# Fitting a nanobody to the helical face of a bacterial HPr protein

A protein surface that mixes greasy side chains with amides and charges is awkward to cover. Burying the nonpolar parts is favorable, but every polar group buried with them loses its water and needs a new partner. This nanobody faced that problem on a mostly helical patch of a bacterial HPr family phosphocarrier protein.

The target sequence: MVSKTFTIQNKYGIHARPARLIVETAVQFKSEIHLAKNNEEIDAKSIMGILMLEASKGSELLIKCDGEDEKEALQHMTEVFEKISELTEWEEV

The starting nanobody: QVQLQESGGGLVQPGGSLRLSCAASGTPVSLAYLGWYRQAPGKERELVASILSSGSTNYAESVEGRFTISRDNVKNTLYLQMNSLKPEDTAMYYCRDFYTDSWGQGTQVTVSS

Predicted structure:
Amino acid sequence: MVSKTFTIQNKYGIHARPARLIVETAVQFKSEIHLAKNNEEIDAKSIMGILMLEASKGSELLIKCDGEDEKEALQHMTEVFEKISELTEWEEV
Amino acid sequence: QVQLQESGGGLVQPGGSLRLSCAASGTPVSLAYLGWYRQAPGKERELVASILSSGSTNYAESVEGRFTISRDNVKNTLYLQMNSLKPEDTAMYYCRDFYTDSWGQGTQVTVSS
Repeated sequence: MVSKTFTIQNKYGIHARPARLIVETAVQFKSEIHLAKNNEEIDAKSIMGILMLEASKGSELLIKCDGEDEKEALQHMTEVFEKISELTEWEEV
Repeated sequence: QVQLQESGGGLVQPGGSLRLSCAASGTPVSLAYLGWYRQAPGKERELVASILSSGSTNYAESVEGRFTISRDNVKNTLYLQMNSLKPEDTAMYYCRDFYTDSWGQGTQVTVSS
């Protein structure tokens, strides 16, 4: 298992559009991928799970990947989260 | 906005090769998150390969070792090199930009003897 923390930087946090991108990336990997916020852990391959985190700007998330492709999964997930923080022009509602 | 146009499909015999191209405009491919999808008759569209802006790639298990996704930043074009083609690879192939959710119109690949 590998993991990394990430702090949400974008104004509106993880709403529907970032959540879809996270799921679409996570499902590409065989590894189990979980996101944890404040002792709440959800499956990153579940759109409802991600939205239920209610991750807002400033939230610290733990990205956990466990499986045969766990390192590649963590790398891809990290890049996606970084891009979400950079795309402030990208439909912020 | 982002526009994507696929080309390079055609009819090929089993064991043959094809290279698909996806010409992009409106975004540099070096900054995009791109993928190839395919849809066979009567089936759902499935991801075949993806490439992140960093250059990191991922492949569907059914094509790993046979297909290679790549890009040319000068021509602003995404490629899919398809080797050792099988009849099961017969499908309409689409390119997609994940960040903008933009799709091309598709190019047909038919693998038949």

Residues are numbered sequentially along each chain, without an antibody numbering scheme. All structures here were computed, so every effect on binding is a prediction rather than a measurement.

In the starting model, the nanobody's CDR1 reached target L21, T25, Q28 and V80. CDR2 ran from target Q28 and F29 across to Q75, H76 and E79, while CDR3 met R17, L21, E24 and K83. Each candidate carried one or two changes and was compared with the reference, meaning the best design up to that point.

## Aromatic and charged side chains across the loops

The first candidate carried F98->W in CDR3, where the phenylalanine only grazed target L21, E24 and Q28. Predicted affinity decreased sharply. The variant could not be placed on the target with confidence, so there were no new contacts to read. Perhaps the larger indole did not fit, since a lightly touching side chain does not necessarily have free space around it.

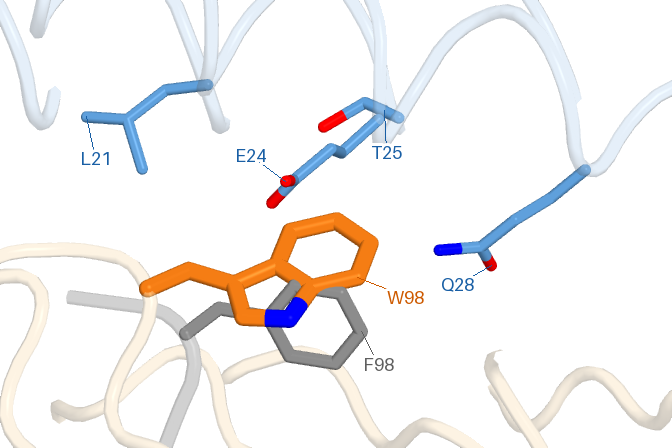
F98->W near target L21, E24, T25 and Q28, with the old side chain in gray, the new one in orange and target residues in blue. Here and below, any dashes link polar atoms that lie close in one sampled model; the discussion ignores those that don't recur across predictions.

Next came Y33->R in CDR1. The tyrosine lay against target L21 and V80 and hydrogen-bonded to T25 and Q28. This candidate scored far below the reference, with no reliable bound structure. Tyrosine offers a ring for nonpolar neighbors and a hydroxyl for polar ones. Arginine can donate hydrogen bonds too, but it probably brought a charge into a place poorly suited to one.

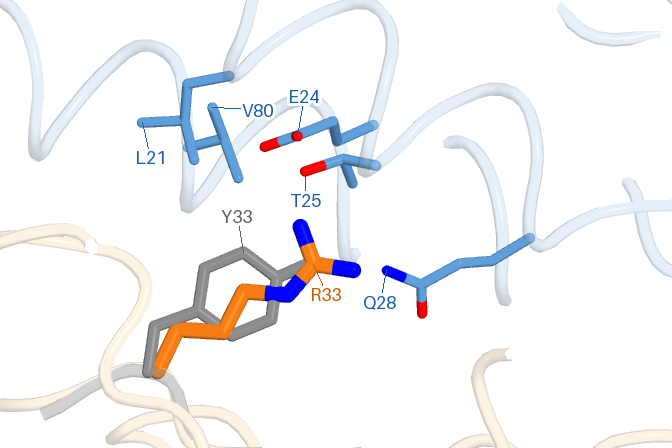
Y33->R laid onto the earlier design's pose, with target L21, E24, T25, Q28 and V80.

Another candidate combined S53->E in CDR2 with Y99->R in CDR3. The serine hydrogen-bonded to target E79 through both backbone and side chain, while the tyrosine touched target L21 and K83 and made a backbone hydrogen bond to R17. Together the changes were expected to reduce affinity greatly, and the binding geometry became uncertain. Each placed a charge near a like one, glutamate by target E79 and arginine by target K83. Repulsion is plausible, but neither change was tested alone.

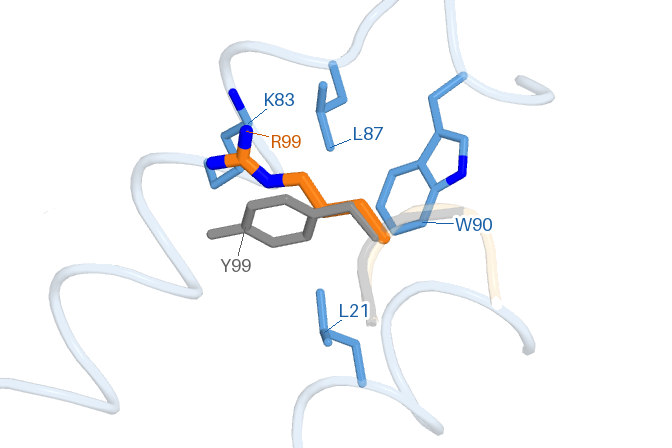
Y99->R laid onto the earlier design's pose, with target L21, K83, L87 and W90.

R96->Y altered the CDR3 arginine that formed a salt bridge with target E24. The modelled interaction got much weaker, and no dependable pose emerged. A neutral tyrosine cannot balance a carboxylate's charge, which suggests that the ion pair helped anchor CDR3. The starting design remained the reference.

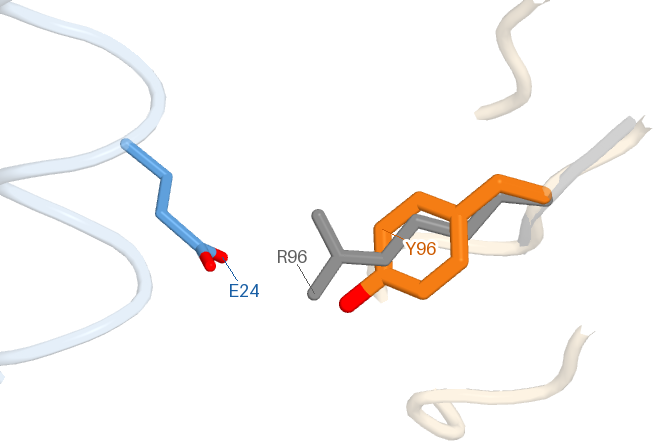
R96->Y laid onto the earlier design's pose, with target E24.

## The CDR2 side of the interface

The change N58->V replaced an asparagine that hydrogen-bonded to the backbone of target Q28 and rested against F29. Predicted affinity increased, and this candidate became the reference. The valine gave up the hydrogen bond and nestled against target Q28, F29 and H76. A compact, branched side chain probably fitted this spot well, and it costs less to strip of water than an amide.

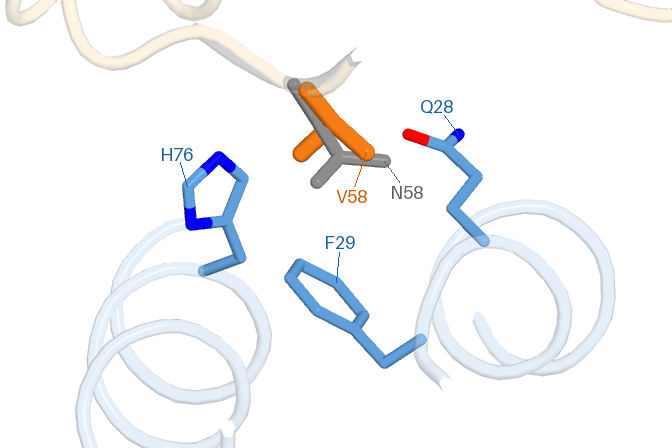
N58->V with target Q28, F29 and H76.

With valine in place, L52->I modified a leucine that contacted target H76 and E79. This was expected to enhance affinity, so it too was carried forward. Isoleucine kept the same partners, but its neighbors shifted: nanobody S54 gained a hydrogen bond to target Q75, S56 settled against target H76, and V58 lost its contact with that histidine. Isoleucine branches closer to the backbone than leucine, which may have seated the loop more favorably.

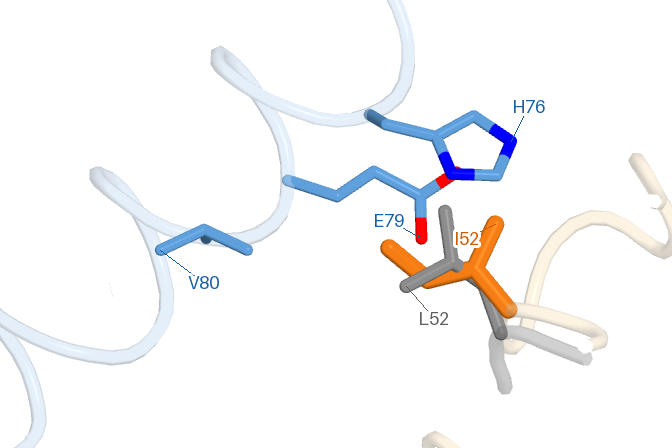
L52->I with target H76, E79 and V80.

S50->R in CDR2 was then paired with F98->L in CDR3. The serine hydrogen-bonded to target Q28, and the phenylalanine brushed target L21 and Q28. The pair scored far below the reference and yielded no trustworthy complex. A long arginine could have crowded the space that serine occupied, or leucine could have removed support supplied by the ring. The two effects could not be separated.

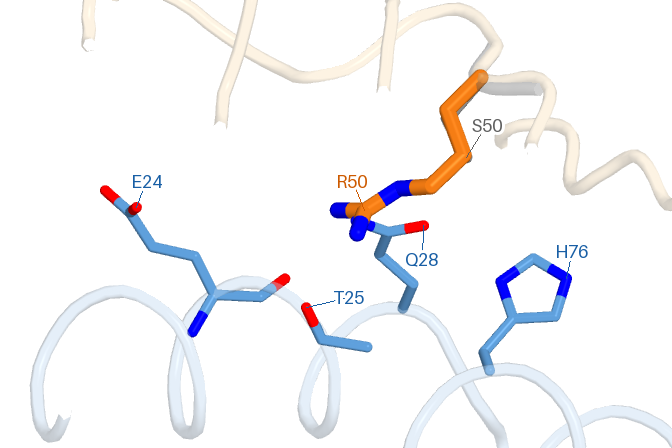
S50->R laid onto the earlier design's pose, with target E24, T25, Q28 and H76.

## In and around the three binding loops

V29->I lengthened a CDR1 side chain that had no persistent contact with the target. Predicted affinity was essentially unchanged, and the reference was retained. Isoleucine made no lasting contact either, so its extra carbon apparently had nothing to contribute to the interface.

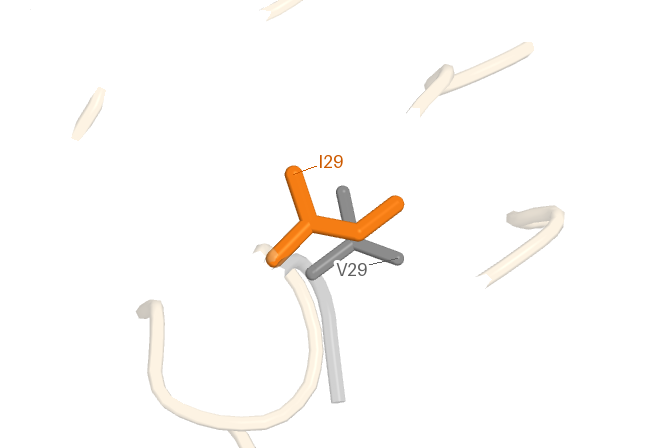
V29->I, with no target residue close enough to be drawn.

The following candidate carried S54->K and V58->L. The serine hydrogen-bonded to target Q75 and E79, and the valine sat against target Q28 and F29. Predicted affinity fell steeply. Lysine made only a backbone hydrogen bond to E79, with no salt bridge despite the opposite charges. Leucine kept the valine's partners, and nanobody S53 gained a backbone hydrogen bond to E79. Losing the serine's side-chain bonds or enlarging position 58 could have been responsible, and this candidate alone could not tell which.

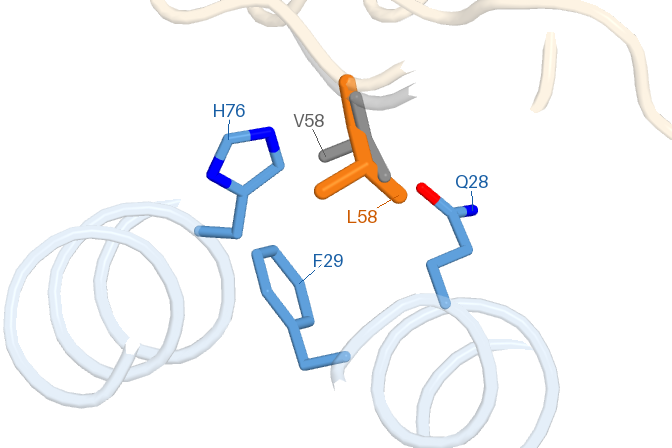
V58->L with target Q28, F29 and H76.

In CDR3, T100->S removed a methyl group from a residue that only skimmed target R17. The candidate scored about level with the reference and was not adopted. Serine touched R17 just as lightly, suggesting that the methyl did little at this edge of the site.

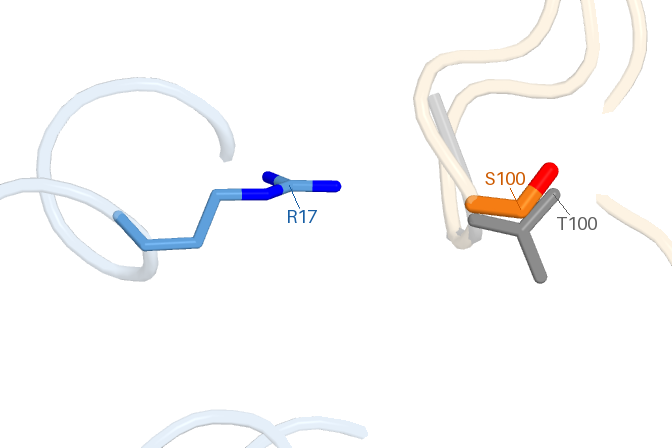
T100->S with target R17.

S50->G removed the side chain that hydrogen-bonded to target Q28. The modelled interaction became far weaker, and the nanobody's placement was no longer credible. Glycine cannot replace the hydroxyl, and it also makes the backbone more flexible. Either could explain the loss, and this single change suggests that the small serine mattered in its own right.

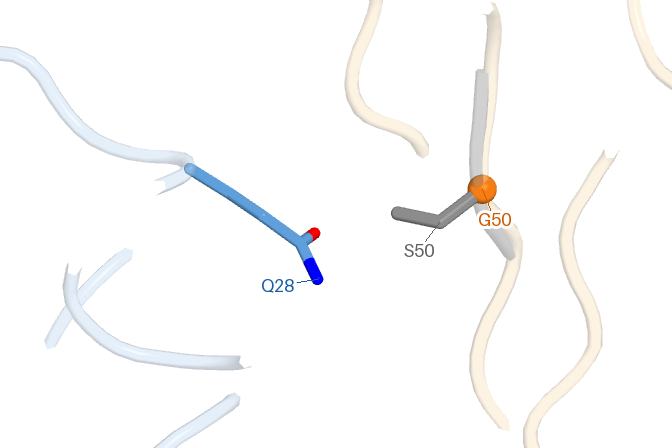
S50->G laid onto the earlier design's pose, with target Q28.

Y99->F took the hydroxyl off the CDR3 ring that leaned on target L21 and K83. It was expected to leave affinity about the same, and the reference kept its tyrosine. Phenylalanine held both contacts and added target E79. Elsewhere in the nanobody, Y33 traded target L21 for H76, I52 reached target Q75, and S53 gained a backbone hydrogen bond to E79, while S54 lost its hydrogen bonds to Q75 and E79. These shifts may have offset one another, and the hydroxyl at position 99 appeared dispensable.

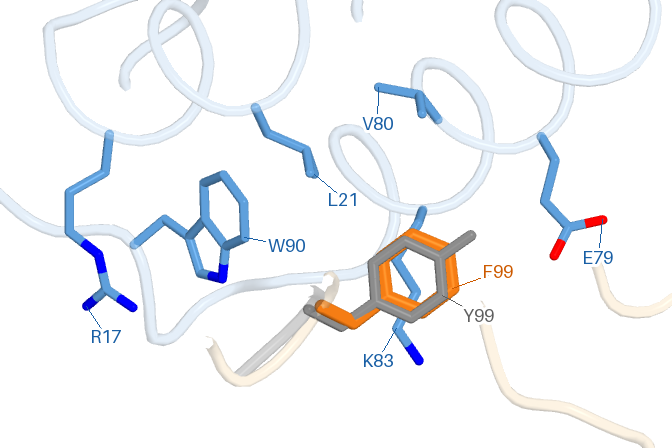
Y99->F with target R17, L21, E79, V80, K83 and W90.

## CDR1 and CDR2 against the target's helices

Y33->R was tried again, now alongside nanobody I52 and V58. Here the tyrosine contacted target L21, T25 and V80 and hydrogen-bonded to T25 and Q28. Predicted affinity again decreased greatly, without a reliable pose. The revised CDR2 evidently did not make up for trading the ring for a flexible, charged side chain.

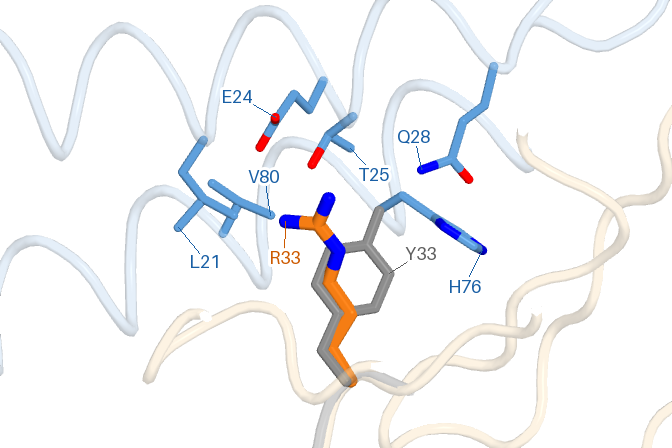
Y33->R laid onto the earlier design's pose, with target L21, E24, T25, Q28, H76 and V80.

V58->L was also tested by itself, replacing the valine next to target Q28 and F29. It scored far below the reference. Leucine touched the same residues, and nanobody S53 again gained a backbone hydrogen bond to target E79, so the contacts did not explain the drop. Shape may be the reason, because valine branches right beside the backbone, whereas both leucine and the original asparagine branch farther out. This change was enough to cause a large predicted loss, leaving the effect of the earlier S54->K unresolved.

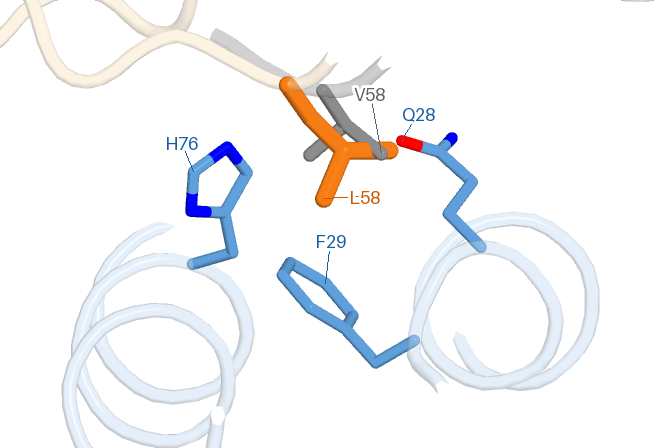
V58->L with target Q28, F29 and H76.

Y33->L put an aliphatic side chain in place of the tyrosine that touched target L21, T25 and V80 and hydrogen-bonded to T25 and Q28. The change was expected to reduce affinity severely, and no convincing bound arrangement was found. Leucine is nonpolar but lacks the ring's reach and the hydroxyl. Taken with the arginine results, this suggests that the site needed tyrosine's combination of flat surface and polar tip.

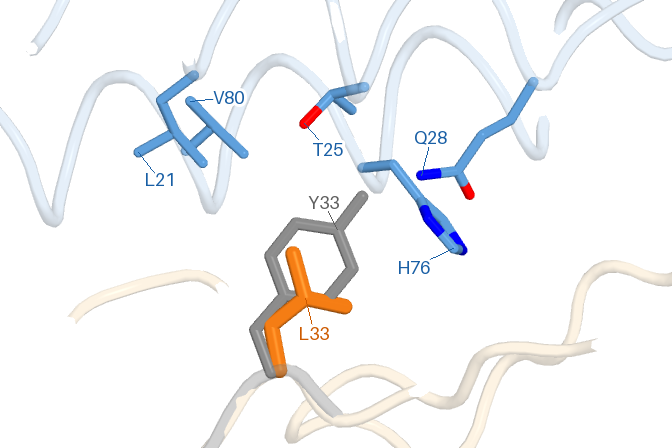
Y33->L laid onto the earlier design's pose, with target L21, T25, Q28, H76 and V80.

S53->A and S56->G were made together in CDR2. S53 hydrogen-bonded to target E79, while S56 lay against target H76 and hydrogen-bonded to it. The modelled interaction got stronger, and the candidate became the reference. Alanine bonded to E79 through its backbone, glycine only grazed H76, and nanobody S54 lost its hydrogen bond to target Q75. The contacts offered no clear reason for the gain. Smaller residues may have eased the loop's turn or left fewer hydroxyls to desolvate, but neither change can be credited alone.

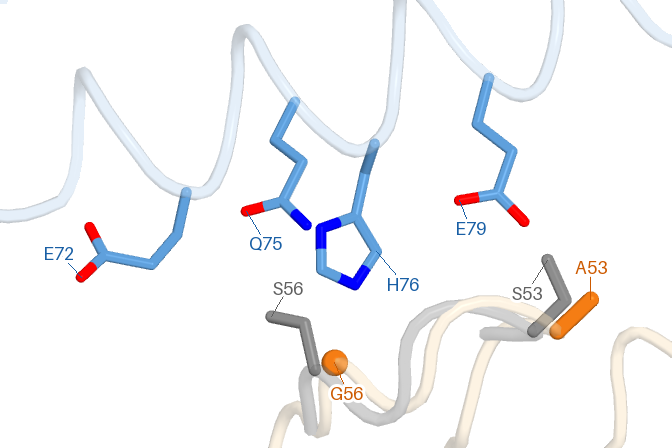
S56->G and S53->A with target E72, Q75, H76 and E79.

## What this surface asks of a binder

The best design carried L52->I, S53->A, S56->G and N58->V, all in CDR2. Its predicted affinity was far above that of the starting nanobody, and its interface was modelled with confidence.

The final sequence: QVQLQESGGGLVQPGGSLRLSCAASGTPVSLAYLGWYRQAPGKERELVASIIASGGTVYAESVEGRFTISRDNVKNTLYLQMNSLKPEDTAMYYCRDFYTDSWGQGTQVTVSS

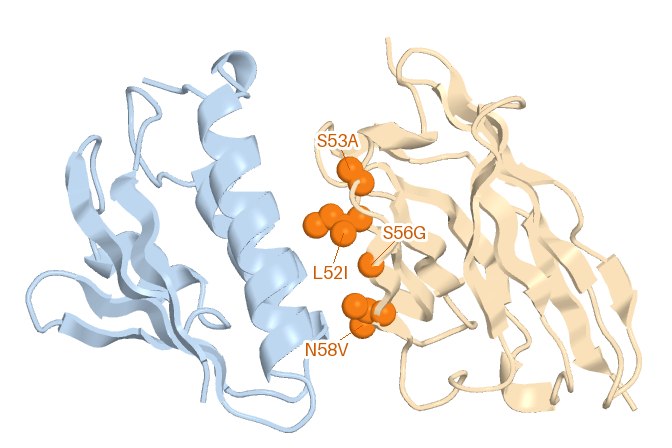
The whole final complex, with the target in pale blue, the nanobody in pale orange and the side chains that differ from the start as orange spheres.

The predictions favor keeping a polar core around target E24, T25 and Q28. Nanobody Y33 hydrogen-bonded to T25 and Q28 while covering L21 and V80, S50 gave Q28 a small hydroxyl partner, and R96 paired with E24, though it also sat near the like charge of target R17. Framework L47 rested against Q28. In CDR3, the models favor retaining F98 and an aromatic ring at position 99, facing target L21 and K83, with the backbone of both residues bonding to R17.

In CDR2 they favor compact, beta-branched side chains: valine at position 58 against target Q28 and F29, and isoleucine at 52 against target H76 and E79. The neighboring turn did best with A53 and G56 together, holding E79 through backbone hydrogen bonds and the S54 hydroxyl.

The predictions argue against arginine or leucine at nanobody position 33, glycine at 50, leucine at 58, tyrosine at 96 and tryptophan at 98. New charges at 50, 53, 54 and 99 are suspect, although each appeared only alongside another change. Conservative swaps at 29 and 100 offered no predicted gain.